Designing a minibinder against an Arthrobacter Aha1-like domain

The target is an Arthrobacter protein with an activator of Hsp90 ATPase homologue 1/2-like C-terminal domain. Its binding site is mostly helical, with adjoining strands and loops.

Target sequence: MDTSLFSHAPREPEPAKNAEPVHCRVTVARDSREAFEGFTDLIHLWWPVESHSVAGEGSHVEFEDKVITETSIQDEVLVWGEILDWVPDSHLRLTWHPGTSPAASGELRIDFAEAAPGSTEIHLAHSGWENMPDGQQQRAAYAAGWPEVLARYVRFMGGPA

Starting binder, 85 residues: MSEEEKRRKIRKRLKELYKRPWEKEKKKKEVKPVVFFEDLSEEEKAKSLAEQIKSGASLAKAVFIAIEEGYNIEFLEKLAEELEK

Predicted complex (target, then binder):
């Protein structure tokens, strides 16, 4: 029996490029503790809310209580993601669904690795695109957007290594 | 106090810089625009922004503009110090 299994289960050796994680790498001239603290404890100071947020100007982004949230100027709390792993100075991993539902969530992993004494490479990987109805459009938007967001983080931290 | 202890206290200050009740009180009223004076020294810029914030300008907008102008966490530490005076 030539079953319909072939019609619904073909393995593609090269899946669509939009299924690959978005990768973005930056460096800062700070050790991994400072880089991690700047990325997390101080995110409210550098995240570009006027251009990369759900609520826009004046909103407040923070990590607290195992989530990352944006709080609008009207005190509306908007959950961007849920923390899955939190390893100080080393990495964090979280779901990511700003402005969408958790059912359409991707996943972020951010690694902090000493590149040299006093220098840290930050590697962001954003995945989960094949599980979203509009994953290709979302992937393209984040591929363009993450470099802009991380460039602001680098500027806030005093520039690249 | 050691330099490490001073830095830790300043970082705690930065973490608390956007306390929601403080920004809520400002958001209930007209928010004054932020003016960034290019000809001032870095210390004078931080003092100027702090005075504007105390007079009703948005802290969030002042921080946004400072980073857009190329300033960094060390400048924001100076701003936080001026806000506490």
């Amino acid at each position: 029996m030539d079953t319909s299994l072939f019609s619904h289960a073909p393995r593609e050796p090269e899946p669509a490029k939009n299924a690959e994680p978005v990768h973005c790498r930056v460096t800062v001239a700070r050790d991994s503790r400072e880089a991690f603290e700047g990325f997390t404890d101080l995110i409210h100071l550098w995240w570009p809310v006027e251009s990369h947020s759900v609520a826009g100007e004046g909103s407040h982004v923070e990590f607290e209580d195992k989530v990352i949230t944006e709080t609008s100027i009207q005190d509306e709390v908007l959950v961007w993601g849920e923390i899955l792993d939190w390893v100080p100075d080393s990495h964090l991993r979280l779901t990511w669904h700003p402005g969408t539902s958790p059912a359409a969530s991707g996943e972020l992993r951010i690694d902090f690795a000493e590149a040299a004494p006093g220098s840290t490479e930050i590697h962001l990987a954003h995945s989960g695109w094949e599980n979203m109805p509009d994953g290709q459009q979302q992937r393209a938007a984040y591929a363009a957007g993450w470099p802009e967001v991380l460039a602001r983080y680098v500027r806030f931290m005093g520039g690249p290594a | 106090m050691s330099e490490e202890e001073k830095r830790r206290k300043i970082r705690k200050r930065l973490k608390e810089l956007y306390k929601r009740p403080w920004e809520k009180e400002k958001k209930k009223k007209e928010v004054k625009p932020v003016v960034f004076f290019e000809d001032l020294s870095e210390e004078e810029k931080a003092k100027s922004l702090a005075e504007q914030i105390k007079s009703g300008a948005s802290l969030a907008k002042a921080v946004f503009i400072a980073i857009e102008e190329g300033y960094n966490i060390e400048f924001l530490e100076k701003l936080a110090e001026e806000l506490e005076k």

At the site, the target's hydrophobic Leu42, Leu45, Trp46 and Phe156 lie among charged residues such as Arg30, Glu34, Asp41 and Arg152. None of these binders has been made or assayed; all structures and outcomes are computed. The starting binder is our initial running best.

Variant 1 is p.Ile67Ser + p.Asn72Arg. Binder Ile67, in helix 3, packs against target Trp46 and Arg152, and loop residue Asn72 against target Phe156 and Gly158. The pair is predicted to make binding much worse. No reliable bound structure emerges, so new contacts are unknown. Serine may be too small and polar to cover Trp46, though either mutation could be responsible.

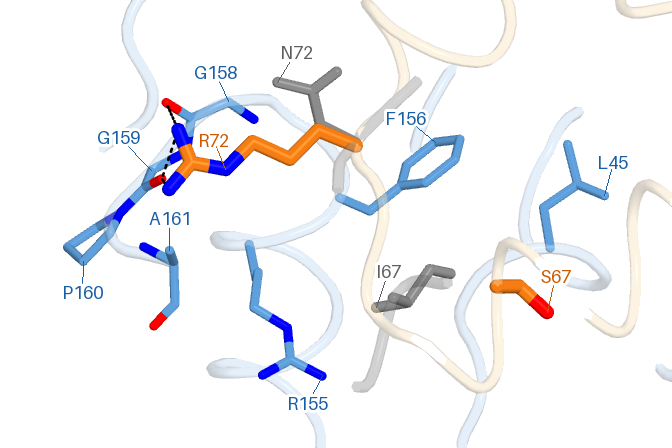
Binder p.Ile67Ser + p.Asn72Arg near target Leu45, Arg155, Phe156 and Gly158, with old side chains gray, new ones orange and target residues blue. Throughout, dashed lines are the polar contacts of just the one model drawn; only those that persist from model to model count as bonds in the text.

Variant 2 is p.Lys27His + p.Glu68Tyr. Binder Lys27, in a loop, grazes target Ile73, while Glu68 in helix 3 forms a salt bridge with target Arg152. Modelled binding drops. The binder's placement is uncertain, but neutral tyrosine cannot keep that salt bridge, a plausible cost.

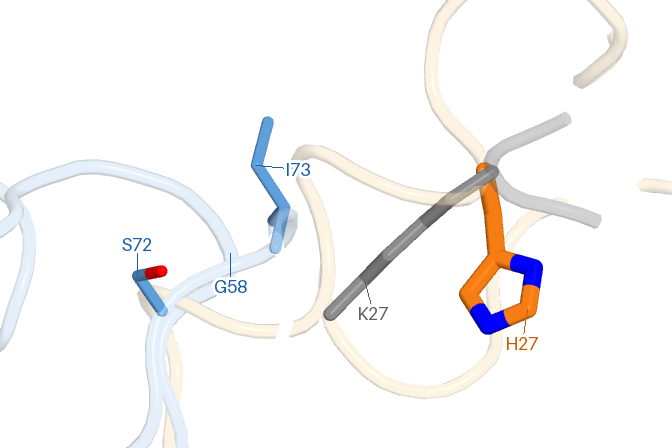
Binder p.Lys27His near target Gly58, Ser72 and Ile73, overlaid on the earlier design's pose.

Variant 3 is p.Glu4Asp + p.Phe64Asp + p.Asn72Glu. Binder Glu4, in helix 1, brushes target Arg33. Phe64, in helix 3, packs against target Glu50 and Arg152 and hydrogen-bonds to the latter through backbone, while Asn72 rests on target Phe156 and Gly158. What follows in the prediction is severe impairment. Without a dependable complex, we cannot tell which new carboxylate is at fault.

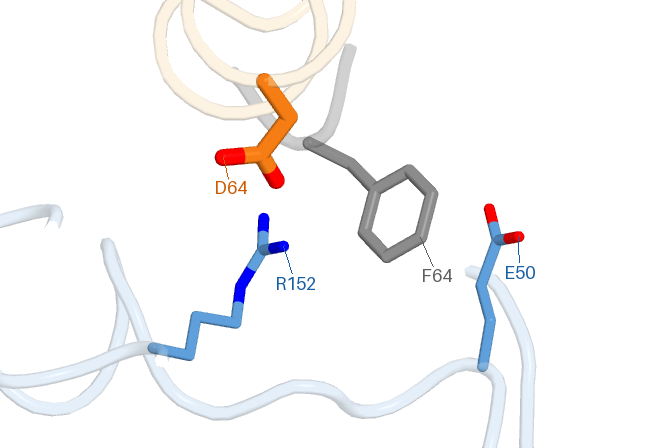
Binder p.Phe64Asp beside target Glu50 and Arg152, overlaid on the earlier pose.

Variant 4 is p.Lys61Glu + p.Asn72Ile. Binder Lys61, in helix 3, pairs with target Glu50 and Glu57, and Asn72 lies against target Phe156 and Gly158. We would expect binding far weaker than the running best's. The docking is unresolved, although an acid facing these glutamates would probably be repelled.

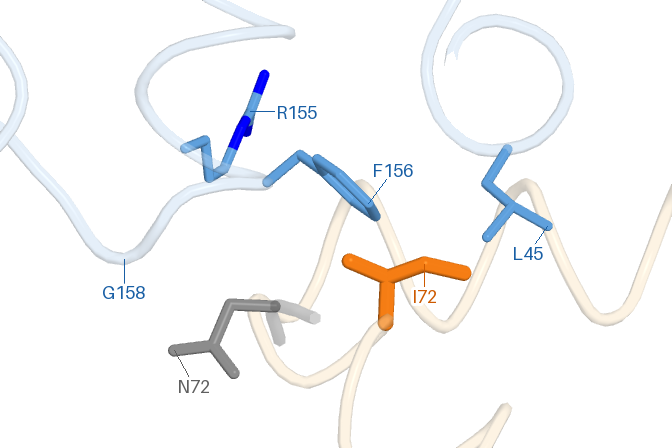
Binder p.Asn72Ile near target Leu45, Arg155, Phe156 and Gly158, overlaid on the earlier pose.

Variant 5 is p.Lys15Glu + p.Leu17Val + p.Glu68Arg. In helix 1, binder Lys15 forms a salt bridge with target Asp41 and a backbone hydrogen bond with His44, and Leu17 skims target Leu45. Binder Glu68 pairs with target Arg152. Much predicted affinity is lost, and no trustworthy pose remains. Both charge reversals would turn attraction into repulsion, a likely explanation.

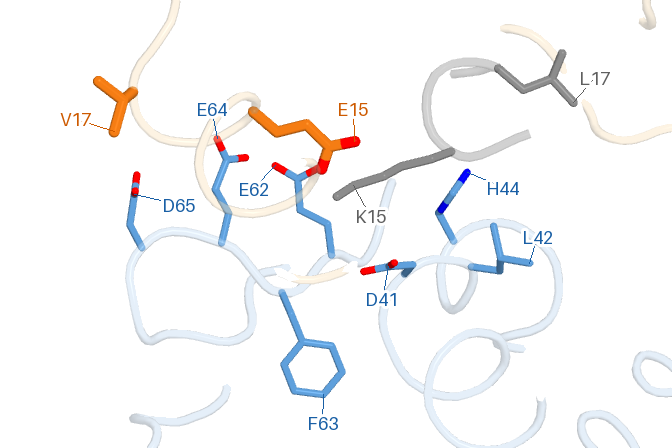
Binder p.Lys15Glu + p.Leu17Val near target Asp41, Leu42, His44 and Glu62, overlaid on the earlier pose.

Variant 6 is p.Ala57Asn + p.Phe64Arg + p.Ile67Ala. Binder Ala57, in a loop, has no lasting target contact. Phe64 and Ile67 both lean on target Arg152, and on Glu50 and Trp46 respectively. Computed binding is far worse than that of the running best. The geometry is uncertain, but Arg64 may repel target Arg152, and alanine, like serine earlier, offers less surface for packing.

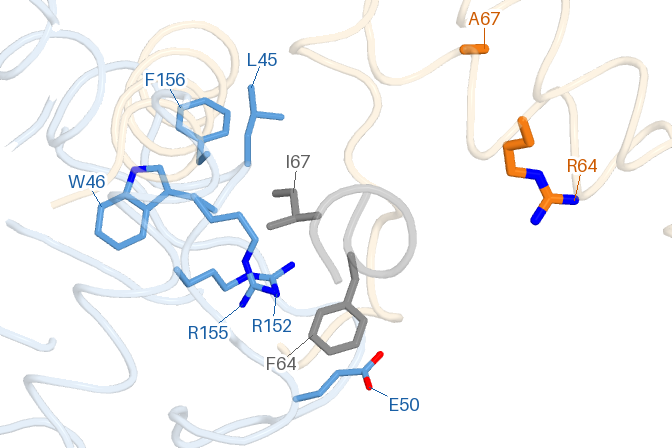
Binder p.Phe64Arg + p.Ile67Ala near target Trp46, Glu50, Arg152 and Phe156, overlaid on the earlier pose.

Variant 7 is p.Ile67Trp + p.Gly70Trp + p.Ile73Phe. Binder Ile67 covers target Trp46 and Arg152, and loop residue Gly70 just reaches target Arg155. Binder Ile73, in helix 4, packs on target Phe156, and their backbones share a hydrogen bond. These mutations are predicted to make the binder bind much worse. No credible complex forms; so much aromatic bulk may crowd the interface or distort the loop.

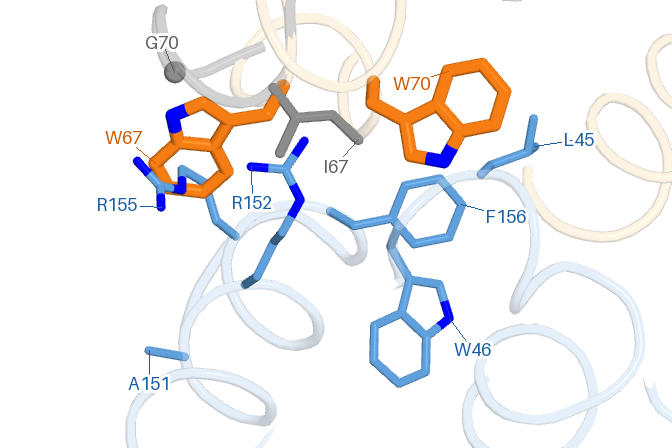
Binder p.Ile67Trp + p.Gly70Trp near target Trp46, Arg152, Arg155 and Phe156, overlaid on the earlier pose.

Variant 8 is p.Lys61Met + p.Phe64Met. Binder Lys61 pairs with target Glu50 and Glu57, and Phe64 lies against target Glu50 and Arg152. Binding falls steeply in the model. New contacts cannot be assigned, but methionine, like glutamate earlier, removes the positive charge at 61, which may matter.

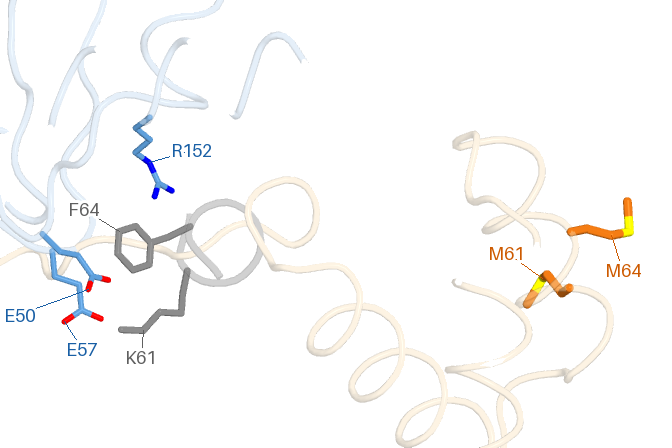
Binder p.Lys61Met + p.Phe64Met near target Glu50, Glu57 and Arg152, overlaid on the earlier pose.

Variant 9 is p.Leu14Tyr + p.Arg20Met + p.Lys27Ala. In helix 1, binder Leu14 packs on target Leu45 and makes a backbone hydrogen bond with His44, while Arg20 pairs with target Glu62. Binder Lys27 grazes target Ile73. The predicted result is a large impairment, with no settled pose. Tyrosine may fit poorly against Leu45, and methionine gives up a salt bridge.

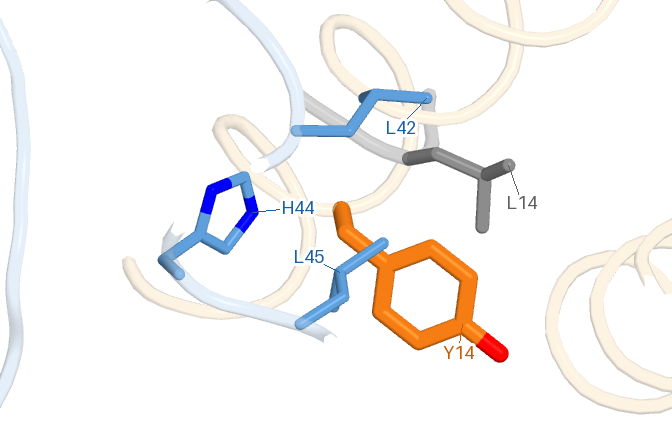
Binder p.Leu14Tyr near target Leu42, His44 and Leu45, overlaid on the earlier pose.

Variant 10 is p.Arg11Glu + p.Phe64Ile + p.Glu68Tyr. Binder Arg11, in helix 1, pairs with target Glu34, though it sits near the like-charged Arg30. Binder Phe64 packs on target Glu50 and Arg152, and Glu68 pairs with that arginine. We would expect much weaker binding than the running best's. The arrangement is undetermined; forfeiting the salt bridges at 11 and 68 could explain the loss.

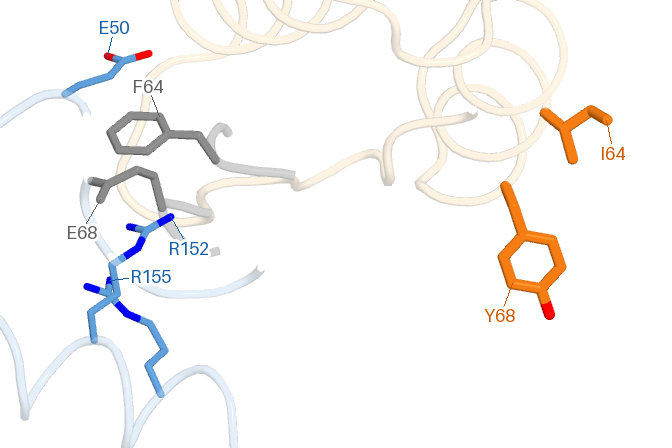
Binder p.Phe64Ile + p.Glu68Tyr near target Glu50, Arg152 and Arg155, overlaid on the earlier pose.

Variant 11 is p.Leu14Trp + p.Asn72Gln. Binder Leu14 meets target His44 and Leu45, and Asn72 meets target Phe156 and Gly158. Predicted affinity declines sharply, and the pose is unreliable. Position 14 may lack room for aromatic rings. Every replacement of Asn72 so far also accompanies a loss, but none is tested alone.

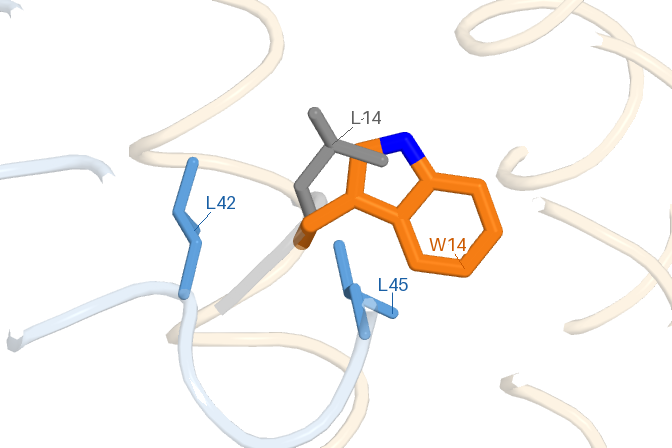
Binder p.Leu14Trp near target Leu42 and Leu45.

Variant 12 is p.Phe64Asp + p.Glu74Asp + p.Leu76Phe. Binder Phe64 packs on target Glu50 and Arg152. In helix 4, Glu74 pairs with target Arg30, and Leu76 touches target Leu45 and Phe156. Modelled binding is far better than that of the running best, and all three mutations are carried forward. Asp64 forms a salt bridge with target Arg152, despite lying near Glu50. Asp74 keeps the Arg30 bridge, and Phe76 packs on Phe156 but leaves Leu45. Binder Ile67 gains target Phe156 and binder Ile73 gains Met157, while Asn72 loses Phe156. The new charge pair and rearranged packing plausibly help, but credit cannot be divided. Asp64 also appears in variant 3, so its companions evidently matter.

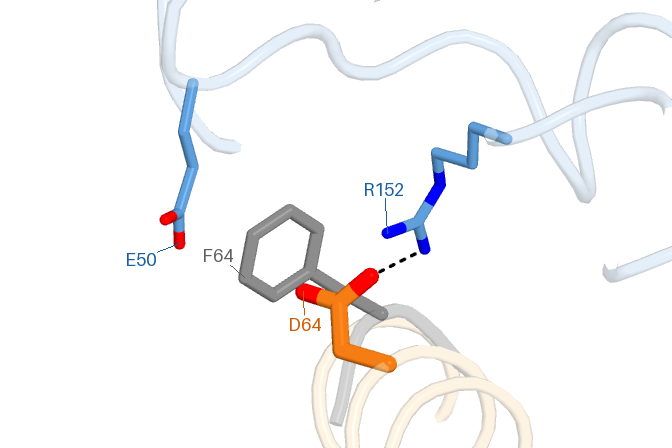
Binder p.Phe64Asp beside target Glu50 and Arg152.

Variant 13 is p.Pro21Lys + p.Ala60Pro. Neither binder Pro21, in helix 1, nor Ala60, early in helix 3, touches the target consistently. The pair is predicted to make binding much better, and this variant becomes the running best. The new residues have no stable contacts either, but binder Lys19 now packs on target His60, and Ile67 on target Trp46. The effect is probably indirect: proline disrupts the middle of a helix yet often suits its first turn, so the helices may sit better.

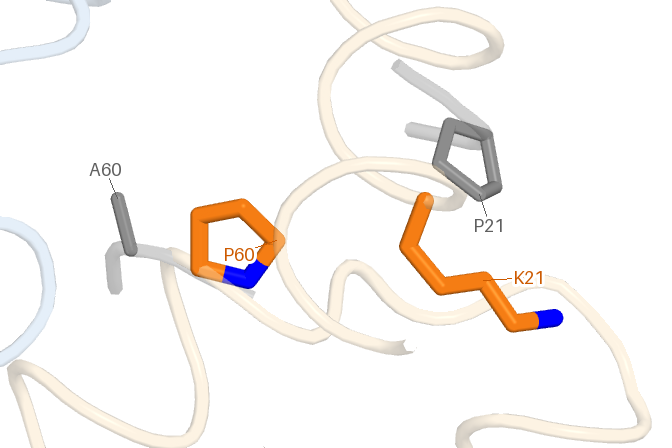
Binder p.Pro21Lys + p.Ala60Pro, with no target residue near enough to draw.

Variant 14 is p.Glu4Tyr + p.Asp64Ala + p.Ile73Phe. In the running best, binder Glu4 pairs with target Arg33 near Asp31, and Asp64 pairs with target Arg152. Binder Ile73 packs on target Phe156 and Met157, with its backbone bond to Phe156. Computed binding drops. Tyr4 packs on Arg33, and Phe73 keeps the old contacts while adding target Arg30, Glu34 and Leu42. Binder Arg11, Trp22 and Phe76 gain contacts too. However, Ala64 has no steady partner, and binder Arg8 loses target Arg33 and Glu37. The lost salt bridges may outweigh the added packing.

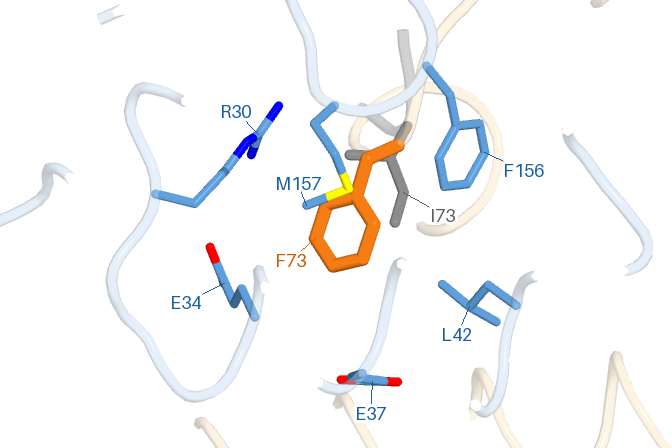
Binder p.Ile73Phe near target Arg30, Glu34, Leu42, Phe156 and Met157.

Variant 15 is p.Glu4Pro + p.Arg7Tyr + p.Ile73Lys. Binder Glu4 pairs with target Arg33, Arg7 in helix 1 now only brushes target Glu34, and Ile73 sits on target Phe156 and Met157. The predicted consequence is severe impairment. Pro4 and Tyr7 hold no lasting contacts, and binder Arg8 again loses target Arg33 and Glu37, although Arg11 and Lys15 find new partners. Lys73 keeps the old contacts and adds target Leu42 and a Glu34 salt bridge, but approaches the like-charged Arg30. A loosened start of helix 1 and a charge amid hydrophobic residues may both contribute.

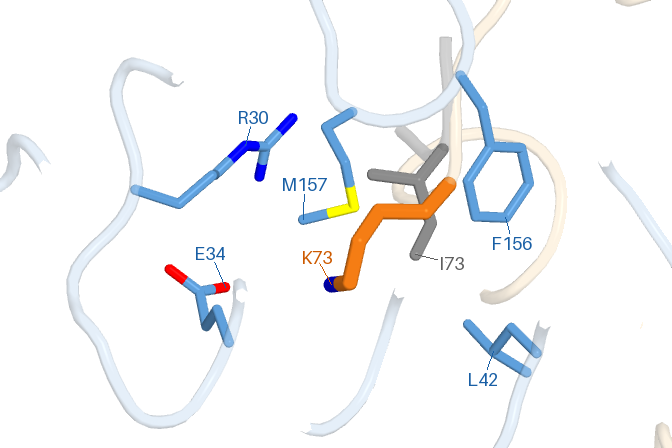
Binder p.Ile73Lys near target Arg30, Glu34, Leu42, Phe156 and Met157.

The best design overall is variant 13, carrying p.Pro21Lys + p.Ala60Pro + p.Phe64Asp + p.Glu74Asp + p.Leu76Phe. It is predicted to bind far better than the start, with a confidently modelled interface.

Final binder: MSEEEKRRKIRKRLKELYKRKWEKEKKKKEVKPVVFFEDLSEEEKAKSLAEQIKSGASLPKAVDIAIEEGYNIDFFEKLAEELEK

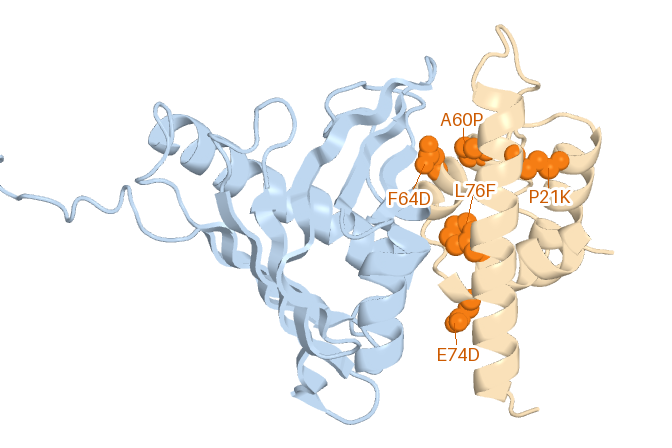
The final complex, with the target pale blue, the binder pale orange and side chains that differ from the start as orange spheres.

What does this target want? The predictions favor hydrophobic cover for its Leu45, Trp46, Phe156 and Met157, supplied by binder Leu14, Val63, Ile67, Ile73 and Phe76, with a backbone hydrogen bond from position 73 to Phe156. Binder Tyr18 and Trp22 add aromatic packing around target His60 and hydrogen-bond to the target's backbone.

Around this core, they favor complementary charge. Acids at binder positions 4, 64, 68 and 74 meet target Arg33, Arg152, Arg155 and Arg30. Basic residues at 8, 11, 15, 19 and 61 meet target Glu37, Glu34, Asp41, Glu62 and Glu57, and those at 26 and 27 meet Asp75. Away from direct contact, the best model pairs Lys21 with Pro60.

The predictions discourage reversing or removing the paired charges, placing aromatics at 14, and replacing Ile67, Asn72 or Ile73. Since every variant combines mutations, these cautions are inferences about individual positions.